Engineer: How does a nanobody grip a surface where oily side chains lie among charged groups and exposed backbone? The target is archaeal translation initiation factor 1A.

Target sequence: MSRKRRGGGGRRPRQGFNPDEPLRVRTPRRNDGEMFGIIIQMLGFDRVRVRCEDQNIRIGRIPGRMKKRVWMRVGDTVLITPWDFQTDEKCDVVYRYRGNEIDWLEKKGILKVF

Starting nanobody: QWQLVESGGGLVQAGGSLRLSCTASGFTSSRPLNGWYRQTAGNEREWVAFIDSGGSTTYADSVKGRFTISRDNAKNTVYLQMNSLKPEDTAVYYCATIVIKRSGSGIYWGQGTPVTVSS

Predicted starting complex, target first:
């Protein structure tokens, strides 16, 4: 994790951590099938095994853009979108949550133990 | 605070069986035990089996048909029945629970119980 996520396309910090500004947290777009997941196994360069909110265990694809910018490991909370094909078995990893984002989601009742 | 205590590991010949147990203590009942991992020397921990809140089970391909996970929520205990053991099943076995964490891992493990399959 030697690089910072951004709001735009660059590598500058995403809107920066600023304790004086409200935290903006990516939430699941439920109508698009997005849901939470926990990484339970690293499978290779582009693949992880994810225990998902609906109790399915899926093989998740990590997009190349995220792999270059975001260190993922077992136990991380992620946002996933199931594929249109093999929907219960496959997904894309969309986002990796940081601890303060997880705290926010839990306090708002958006993220619960699954 | 709370502890996960694994037991039942040991030395067994190939083709044999072991039953592992894991009990949570000092633990609220809101965090049921979820599964098992294992780790061989020099490798990262590998997922073995999970059991969901409704009792549905899932297994890694390498253990399907040989291992069975079960849970007794009244005793805060999860079990792993391991049959038809092979030398490649030799590992330290950890029970696991999923937590929501402000930092660190979202999966908690106990201290582990070693299993050695000879032959």
């Amino acid at each position: 994790m030697s690089r910072k996520r951004r709001g735009g396309g660059g590598r500058r910090p995403r809107q920066g951590f600023n304790p004086d500004e409200p935290l903006r947290v990516r939430t699941p777009r439920r109508n698009d099938g997005e849901m939470f997941g926990i990484i339970i196994q690293m499978l290779g360069f582009d693949r992880v095994r994810v225990r998902c909110e609906d109790q399915n265990i899926r093989i998740g694809r990590i997009p190349g853009r995220m792999k270059k910018r975001v260190w993922m490991r077992v136990g991380d909370t992620v946002l996933i979108t199931p594929w249109d094909f093999q929907t219960d078995e496959k997904c894309d990893v969309v986002y990796r949550y940081r601890g303060n984002e997880i705290d926010w989601l839990e306090k708002k009742g958006i993220l619960k133990v699954f | 605070q709370w502890q996960l205590v694994e037991s039942g590991g040991g030395l067994v010949q190939a083709g044999g069986s072991l039953r592992l147990s894991c009990t949570a203590s000092g633990f609220t009942s809101s965090r049921p035990l979820n599964g098992w991992y294992r780790q061989t020397a020099g490798n990262e921990r590998e997922w073995v089996a999970f059991i969901d809140s409704g009792g549905s089970t899932t297994y890694a391909d390498s253990v399907k048909g040989r291992f069975t996970i079960s849970r007794d929520n009244a005793k805060n205990t999860v079990y792993l029945q391991m049959n038809s053991l092979k030398p490649e099943d030799t590992a330290v076995y950890y029970c696991a629970t999923i937590v929501i964490k402000r930092s660190g891992s979202g999966i908690y493990w106990g201290q582990g119980t070693p299993v050695t399959v000879s032959s």

Analyst: It has to cover the nonpolar patches while giving any polar group it buries a partner. Every structure and binding effect here is computed rather than measured. Numbering runs sequentially along each chain, not by an antibody scheme. Each variant is made from, and compared with, the best design so far, called the reference.

Engineer: Binder S103, in the CDR3 loop, has no stable contact with the target. How does S103G rate?

Analyst: Beneficial, most likely, and it becomes the reference. The backbone of G103 hydrogen-bonds to target D103, although a backbone bond between binder G106 and target G75 disappears. Glycine may let the loop bend in a way that serine resists.

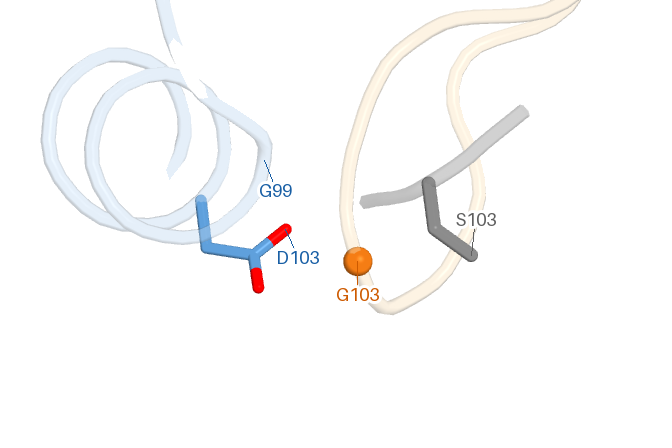
S103G near target G99 and D103, with the old side chain in gray, the new in orange and target residues in blue. Here and below, any dashes link polar atoms that lie close in one sampled model; the text counts only contacts that most of the models share.

Engineer: In CDR3, I98 rests against target I38, and I107 against target V74. Does the variant with I98Y and I107S bind less well?

Analyst: Yes, far less well by prediction, so the reference stays. No reliable bound arrangement emerges. Serine plausibly gives up the nonpolar contact with target V74, but either replacement could be responsible.

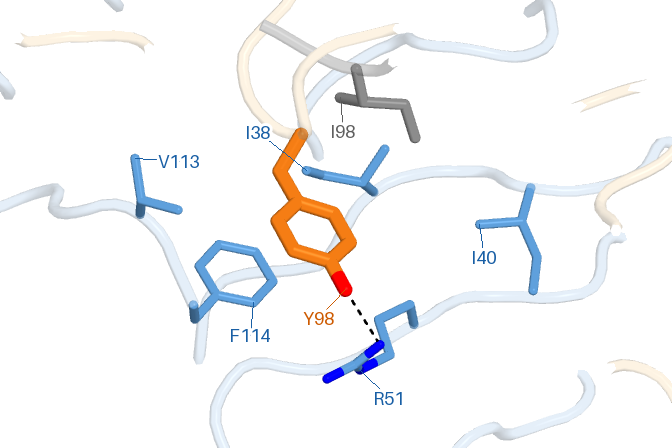
I98Y with target I38, I40, R51, V113 and F114.

Engineer: Binder G106 grazes target G75, beside the contact of I107 with target V74. Do G106L and I107W give better affinity?

Analyst: No, much poorer predicted affinity, and neither is kept. The binder cannot be placed with confidence. Enlarging two neighbors at once may crowd this target loop.

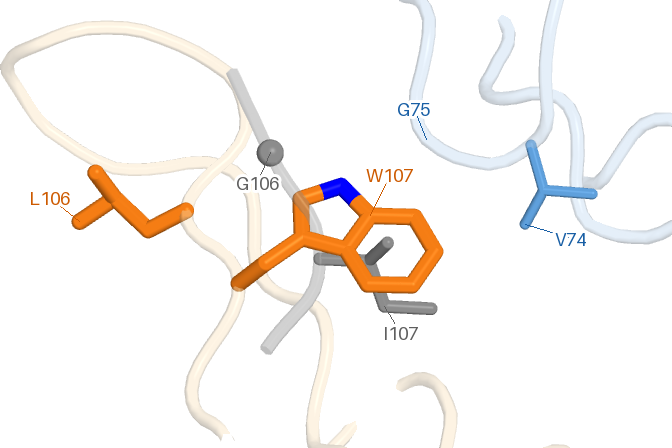
G106L and I107W with target V74 and G75.

Engineer: L33, in CDR1, lies against target R51. S105, in CDR3, hydrogen-bonds to target T77 and the backbone of target G75. How do L33R and S105N rate?

Analyst: Very harmful, most likely, so both are dropped. The bound geometry is uncertain. Arginine could repel target R51, and asparagine may not fit where the small serine hydroxyl does.

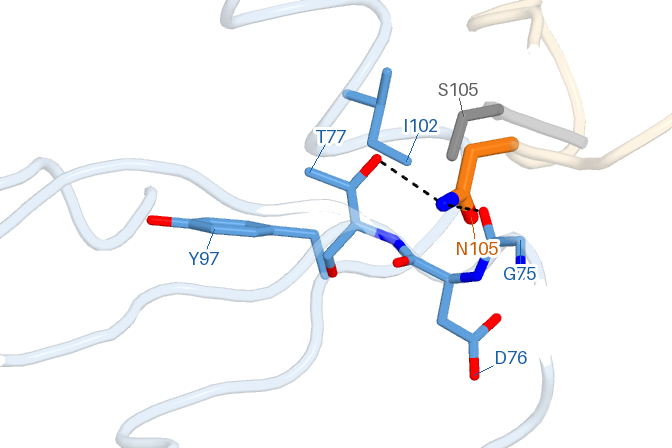
S105N with target G75, D76, T77, Y97 and I102.

Engineer: R31, in CDR1, contacts target V113, and binder G103 has its backbone bond to target D103. Does the variant with R31F and G103S bind less well?

Analyst: No, it is predicted to bind about as well, and the reference is unchanged. F31 only brushes target V113, and S103 target G99. Binder S105 loses its hydrogen bonds, while binder R102 settles against target D103. Since glycine beats serine when compared alone, R31F may compensate, though its contacts do not show how.

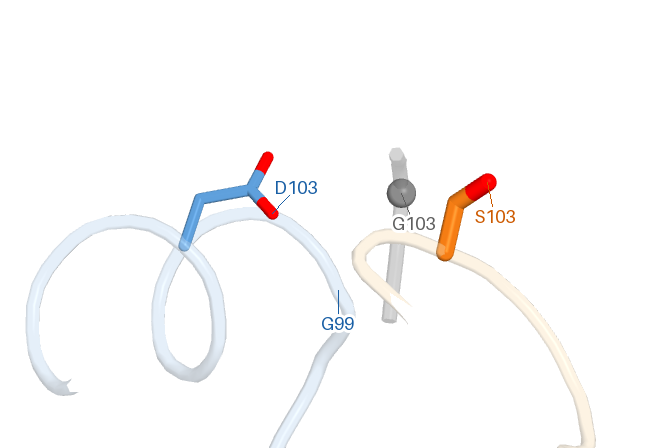
G103S with target G99 and D103.

Engineer: Binder L33 touches target R51, and D52, in CDR2, forms a salt bridge with that arginine. Do L33D and D52Y give better affinity?

Analyst: No, the computed affinity is far poorer, and both are set aside. D33 takes over the salt bridge, and Y52 lies against target R51 and I57. Binder R102 gains contact with target D103, but binder G103 and S105 lose their hydrogen bonds. Moving the negative charge may shift the binder enough to disturb CDR3, so a new salt bridge need not be a net gain.

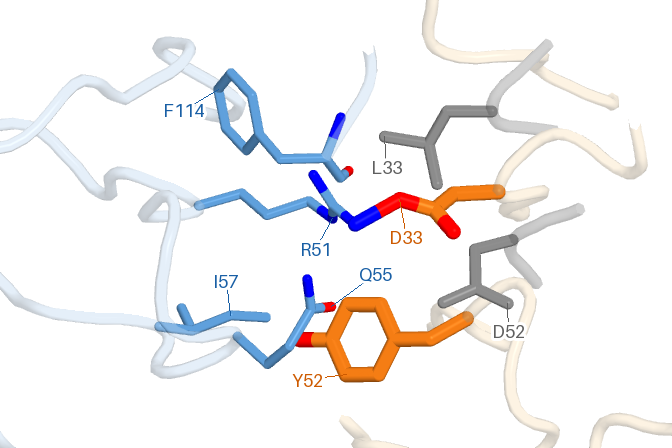
L33D and D52Y with target R51, Q55, I57 and F114.

Engineer: I100, in CDR3, sits against target E106, L111 and V113. How does I100H rate?

Analyst: Neutral, most likely, so the reference keeps isoleucine. Histidine meets target I38 and F114 instead, apparently trading one set of contacts for another of similar worth.

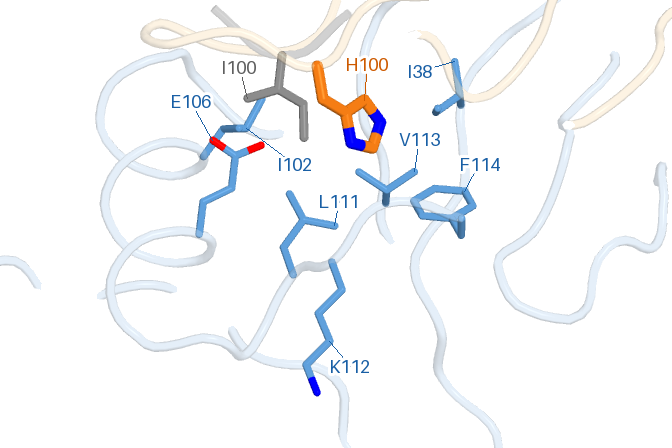
I100H among target residues including I38, E106, L111, V113 and F114.

Engineer: Binder R31 touches target V113, and binder L33 touches target R51. Does the variant with R31G and L33E bind less well?

Analyst: Yes, it is expected to bind much less well and is discarded. Glutamate might seem a natural partner for target R51, but there is no dependable complex to show such a pairing. Losing leucine's nonpolar surface may be costly, and glycine may also loosen CDR1.

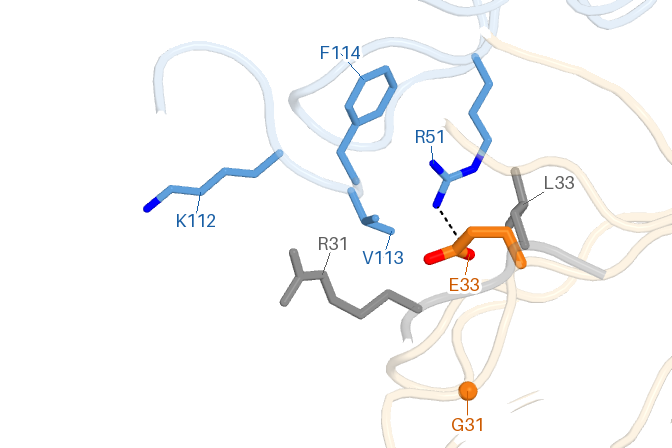
R31G and L33E with target R51, K112, V113 and F114.

Engineer: Binder G103 bonds to target D103 through its backbone. Does G103N give better affinity?

Analyst: No, poorer modelled affinity, so glycine stays. N103 finds no lasting partner. Binder S105 loses its bond to target T77, and binder T58 its contact with target I57. This isolated replacement supports the idea that the loop sits best without a side chain here.

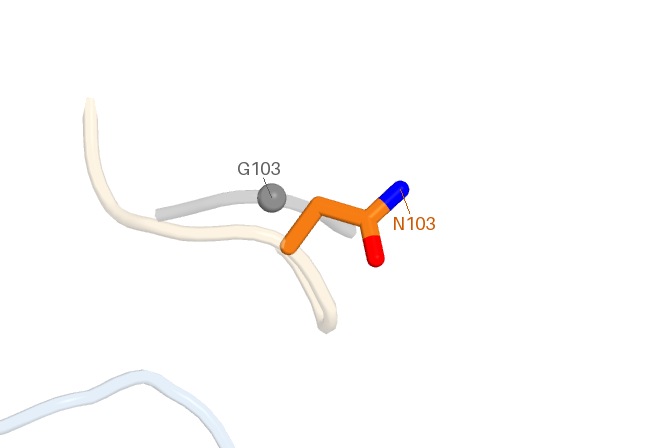
G103N, with the old binder laid onto the new pose and no target residue close enough to draw.

Engineer: Binder R31 leans on target V113, and binder I107 on target V74. How do R31K and I107V rate?

Analyst: Beneficial, most likely, and both enter the reference. K31 and V107 keep those same partners, so the contacts do not explain the gain. Lysine preserves the charge and valine the branched nonpolar shape. The smaller side chains may fit more comfortably, but neither can take the credit alone.

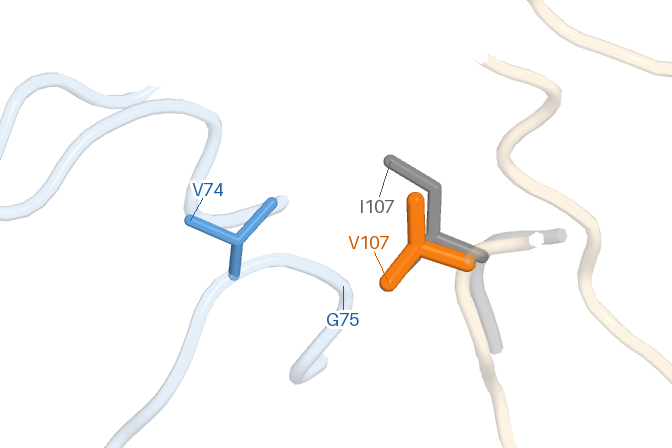
I107V with target V74 and G75.

Engineer: Binder G103 still bonds to target D103, and V107 now meets target V74. Does the variant with G103K and V107W bind less well?

Analyst: Yes, far less well in the prediction, and the reference stands. No trustworthy placement results. Both variants with tryptophan at binder position 107 fare badly, which suggests limited room, although each carries another replacement and losing G103 could hurt by itself.

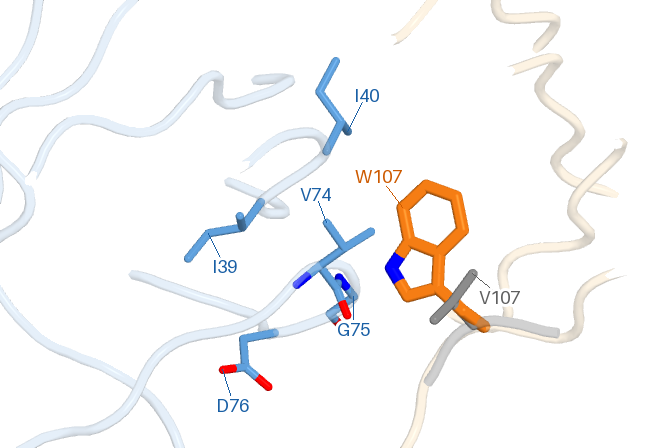
V107W, with the variant laid onto the earlier design's pose, beside target I39, I40, V74, G75 and D76.

Engineer: K101 and R102, in CDR3, each just skim target D103. Do K101R and R102Y give better affinity?

Analyst: No, predicted affinity is poorer, and neither carries forward. R101 remains marginal, while Y102 presses against target D103. Binder S105 loses a bond that the reference makes to the backbone of target T77. That loss, or removing a positive charge near an aspartate, may outweigh the added contact.

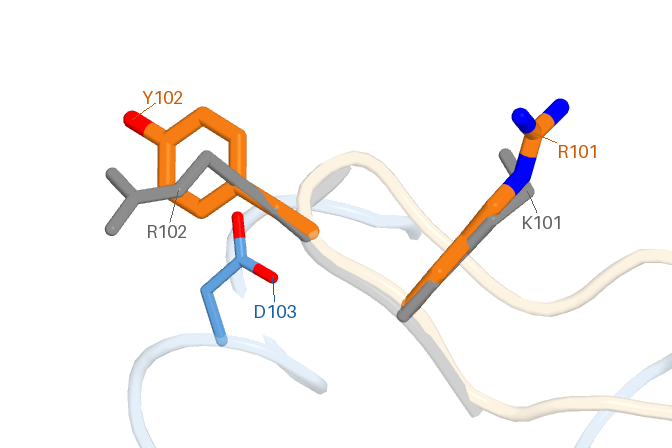
K101R and R102Y with target D103.

Engineer: Binder G103 bonds to target D103. Binder S105 bonds to the backbones of target G75 and T77, and to that threonine's side chain. How do G103M and S105D rate?

Analyst: Harmful, most likely, so the reference holds. M103 has no consistent contact, and D105 only grazes target R73. Unlike serine's hydroxyl, a charged aspartate side chain cannot donate a hydrogen bond, which may add to the cost of replacing glycine.

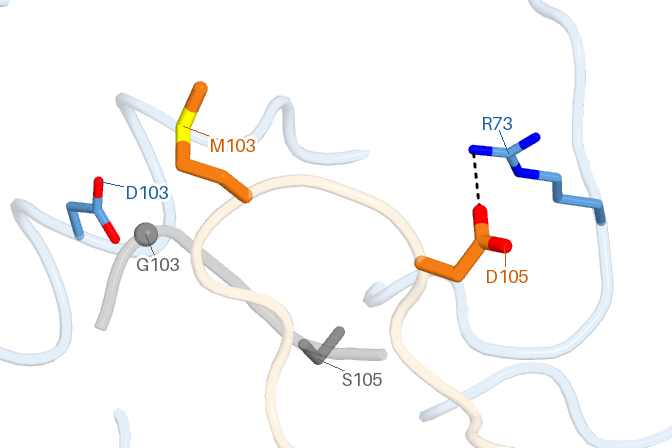
G103M and S105D, with the old binder laid onto the new pose, near target R73 and D103.

Engineer: Binder I100 contacts target E106 and L111, while G104, also in CDR3, lightly touches target G99, I102 and D103. Does the variant with I100Y and G104F bind less well?

Analyst: Yes, less well as modelled, and it is not adopted. Y100 meets target V113, and F104 brushes target G75 and D76. Binder G103 loses its bond to target D103, and binder S105 its bonds to target T77. The added bulk probably displaces the loop, though either ring could be the cause.

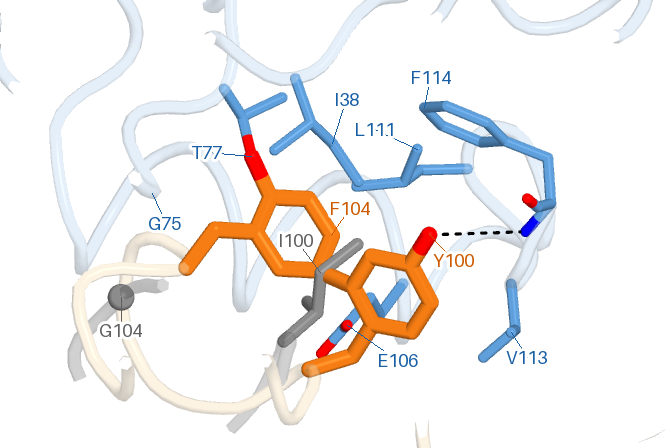
I100Y and G104F with target I38, G75, T77, E106, L111, V113 and F114.

Engineer: F50, in CDR2, rests on target I40. Does F50W give better affinity?

Analyst: No, far poorer predicted affinity, so phenylalanine stays. W50 lies against target R51 and I57 instead of I40. The larger ring apparently cannot take the same seat, so even an exchange between aromatic residues can be costly.

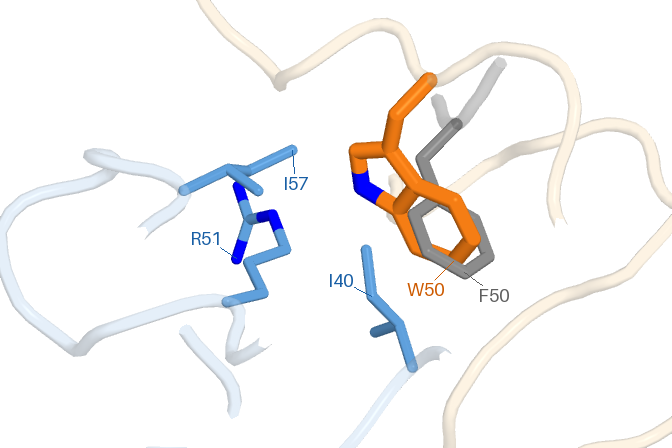
F50W with target I40, R51 and I57.

Engineer: Binder I98 contacts target I38, and binder G106 just reaches target G75. How do I98F and G106A rate?

Analyst: Beneficial, most likely, and this variant becomes the reference. F98 spans target I38, I40, V74 and G75, while A106 still only skims G75. Binder L33 gains contact with target F114, and binder D52 a hydrogen bond to target Q55. In exchange, binder W47 loses its packing against target Q41 and R49, and binder S105 its bond to the backbone of target T77.

Broader nonpolar coverage by the ring is a plausible reason, though the replacements are not separated. The earlier I98Y variant may therefore suffer from tyrosine's hydroxyl or from I107S, rather than from ring size.

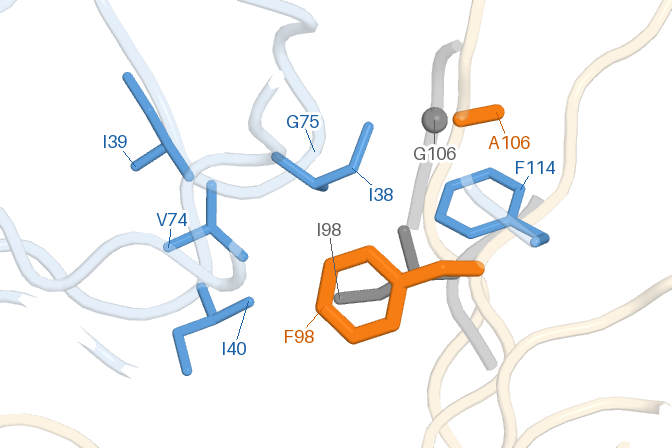
I98F and G106A with target I38, I39, I40, V74, G75 and F114.

Engineer: Binder F98 now covers that patch, and binder I100 touches target E106 and L111. Does the variant with F98L and I100L bind less well?

Analyst: Yes, weaker binding is predicted, and neither replacement is kept. L98 scarcely reaches target I38 and I40, while L100 retains its partners and adds target V113. Binder E44 gains target M42 and binder W47 regains target Q41 and R49, but the contacts of L33 with target F114 and D52 with target Q55 vanish. Leucine probably cannot fill the space the ring covers.

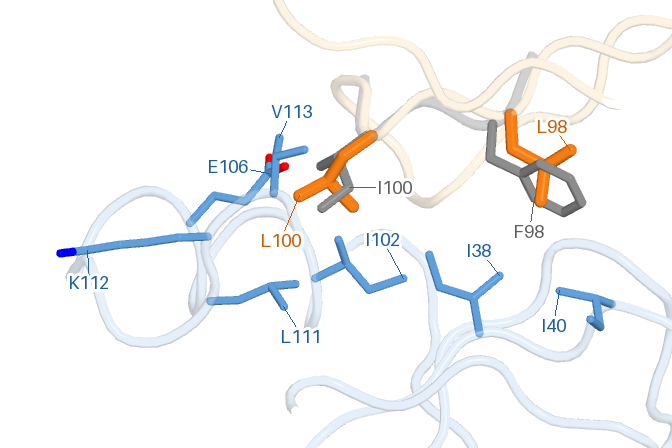
F98L and I100L among target residues including I38, I40, E106, L111 and V113.

Engineer: Which design ranks highest overall?

Analyst: The one carrying R31K, I98F, S103G, G106A and I107V. It is predicted to bind far better than the start, with a confidently modelled interface.

Final sequence: QWQLVESGGGLVQAGGSLRLSCTASGFTSSKPLNGWYRQTAGNEREWVAFIDSGGSTTYADSVKGRFTISRDNAKNTVYLQMNSLKPEDTAVYYCATFVIKRGGSAVYWGQGTPVTVSS

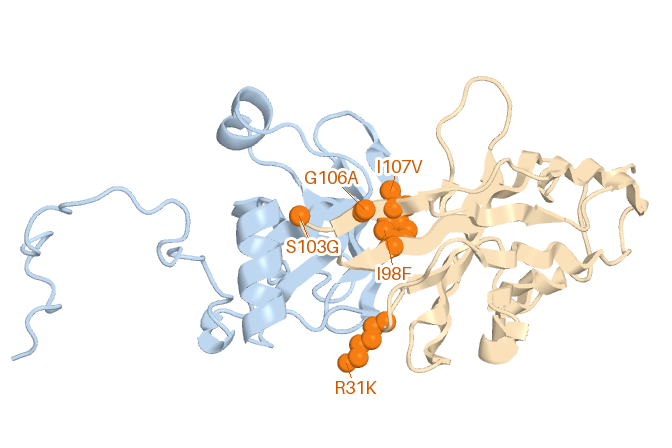
The final complex, with the target pale blue, the binder pale orange and side chains that differ from the start as orange spheres.

Engineer: What does this target want from a binder?

Analyst: The predictions favor well-fitted aromatic cover over the target's strand residues I38, I40 and I57. Binder F50 and F98 supply it together with framework Y37 and W47, which also make hydrogen bonds but are never varied here. Around target R51, they favor nonpolar L33 and acidic D52 on the binder.

In CDR3, they favor glycine at 103 for its backbone bond to target D103, a small hydroxyl at 105 for target G75 and T77, and a compact nonpolar residue at 107 for target V74. Binder position 100 is more tolerant, accepting histidine as well as isoleucine.

The clearest things to avoid in the binder are tryptophan at 50 and a side chain at 103. With less certainty, because those replacements come in pairs, the predictions also disfavor charge at 33, leucine at 98, asparagine or aspartate at 105, and bulky rings at 102, 104 or 107.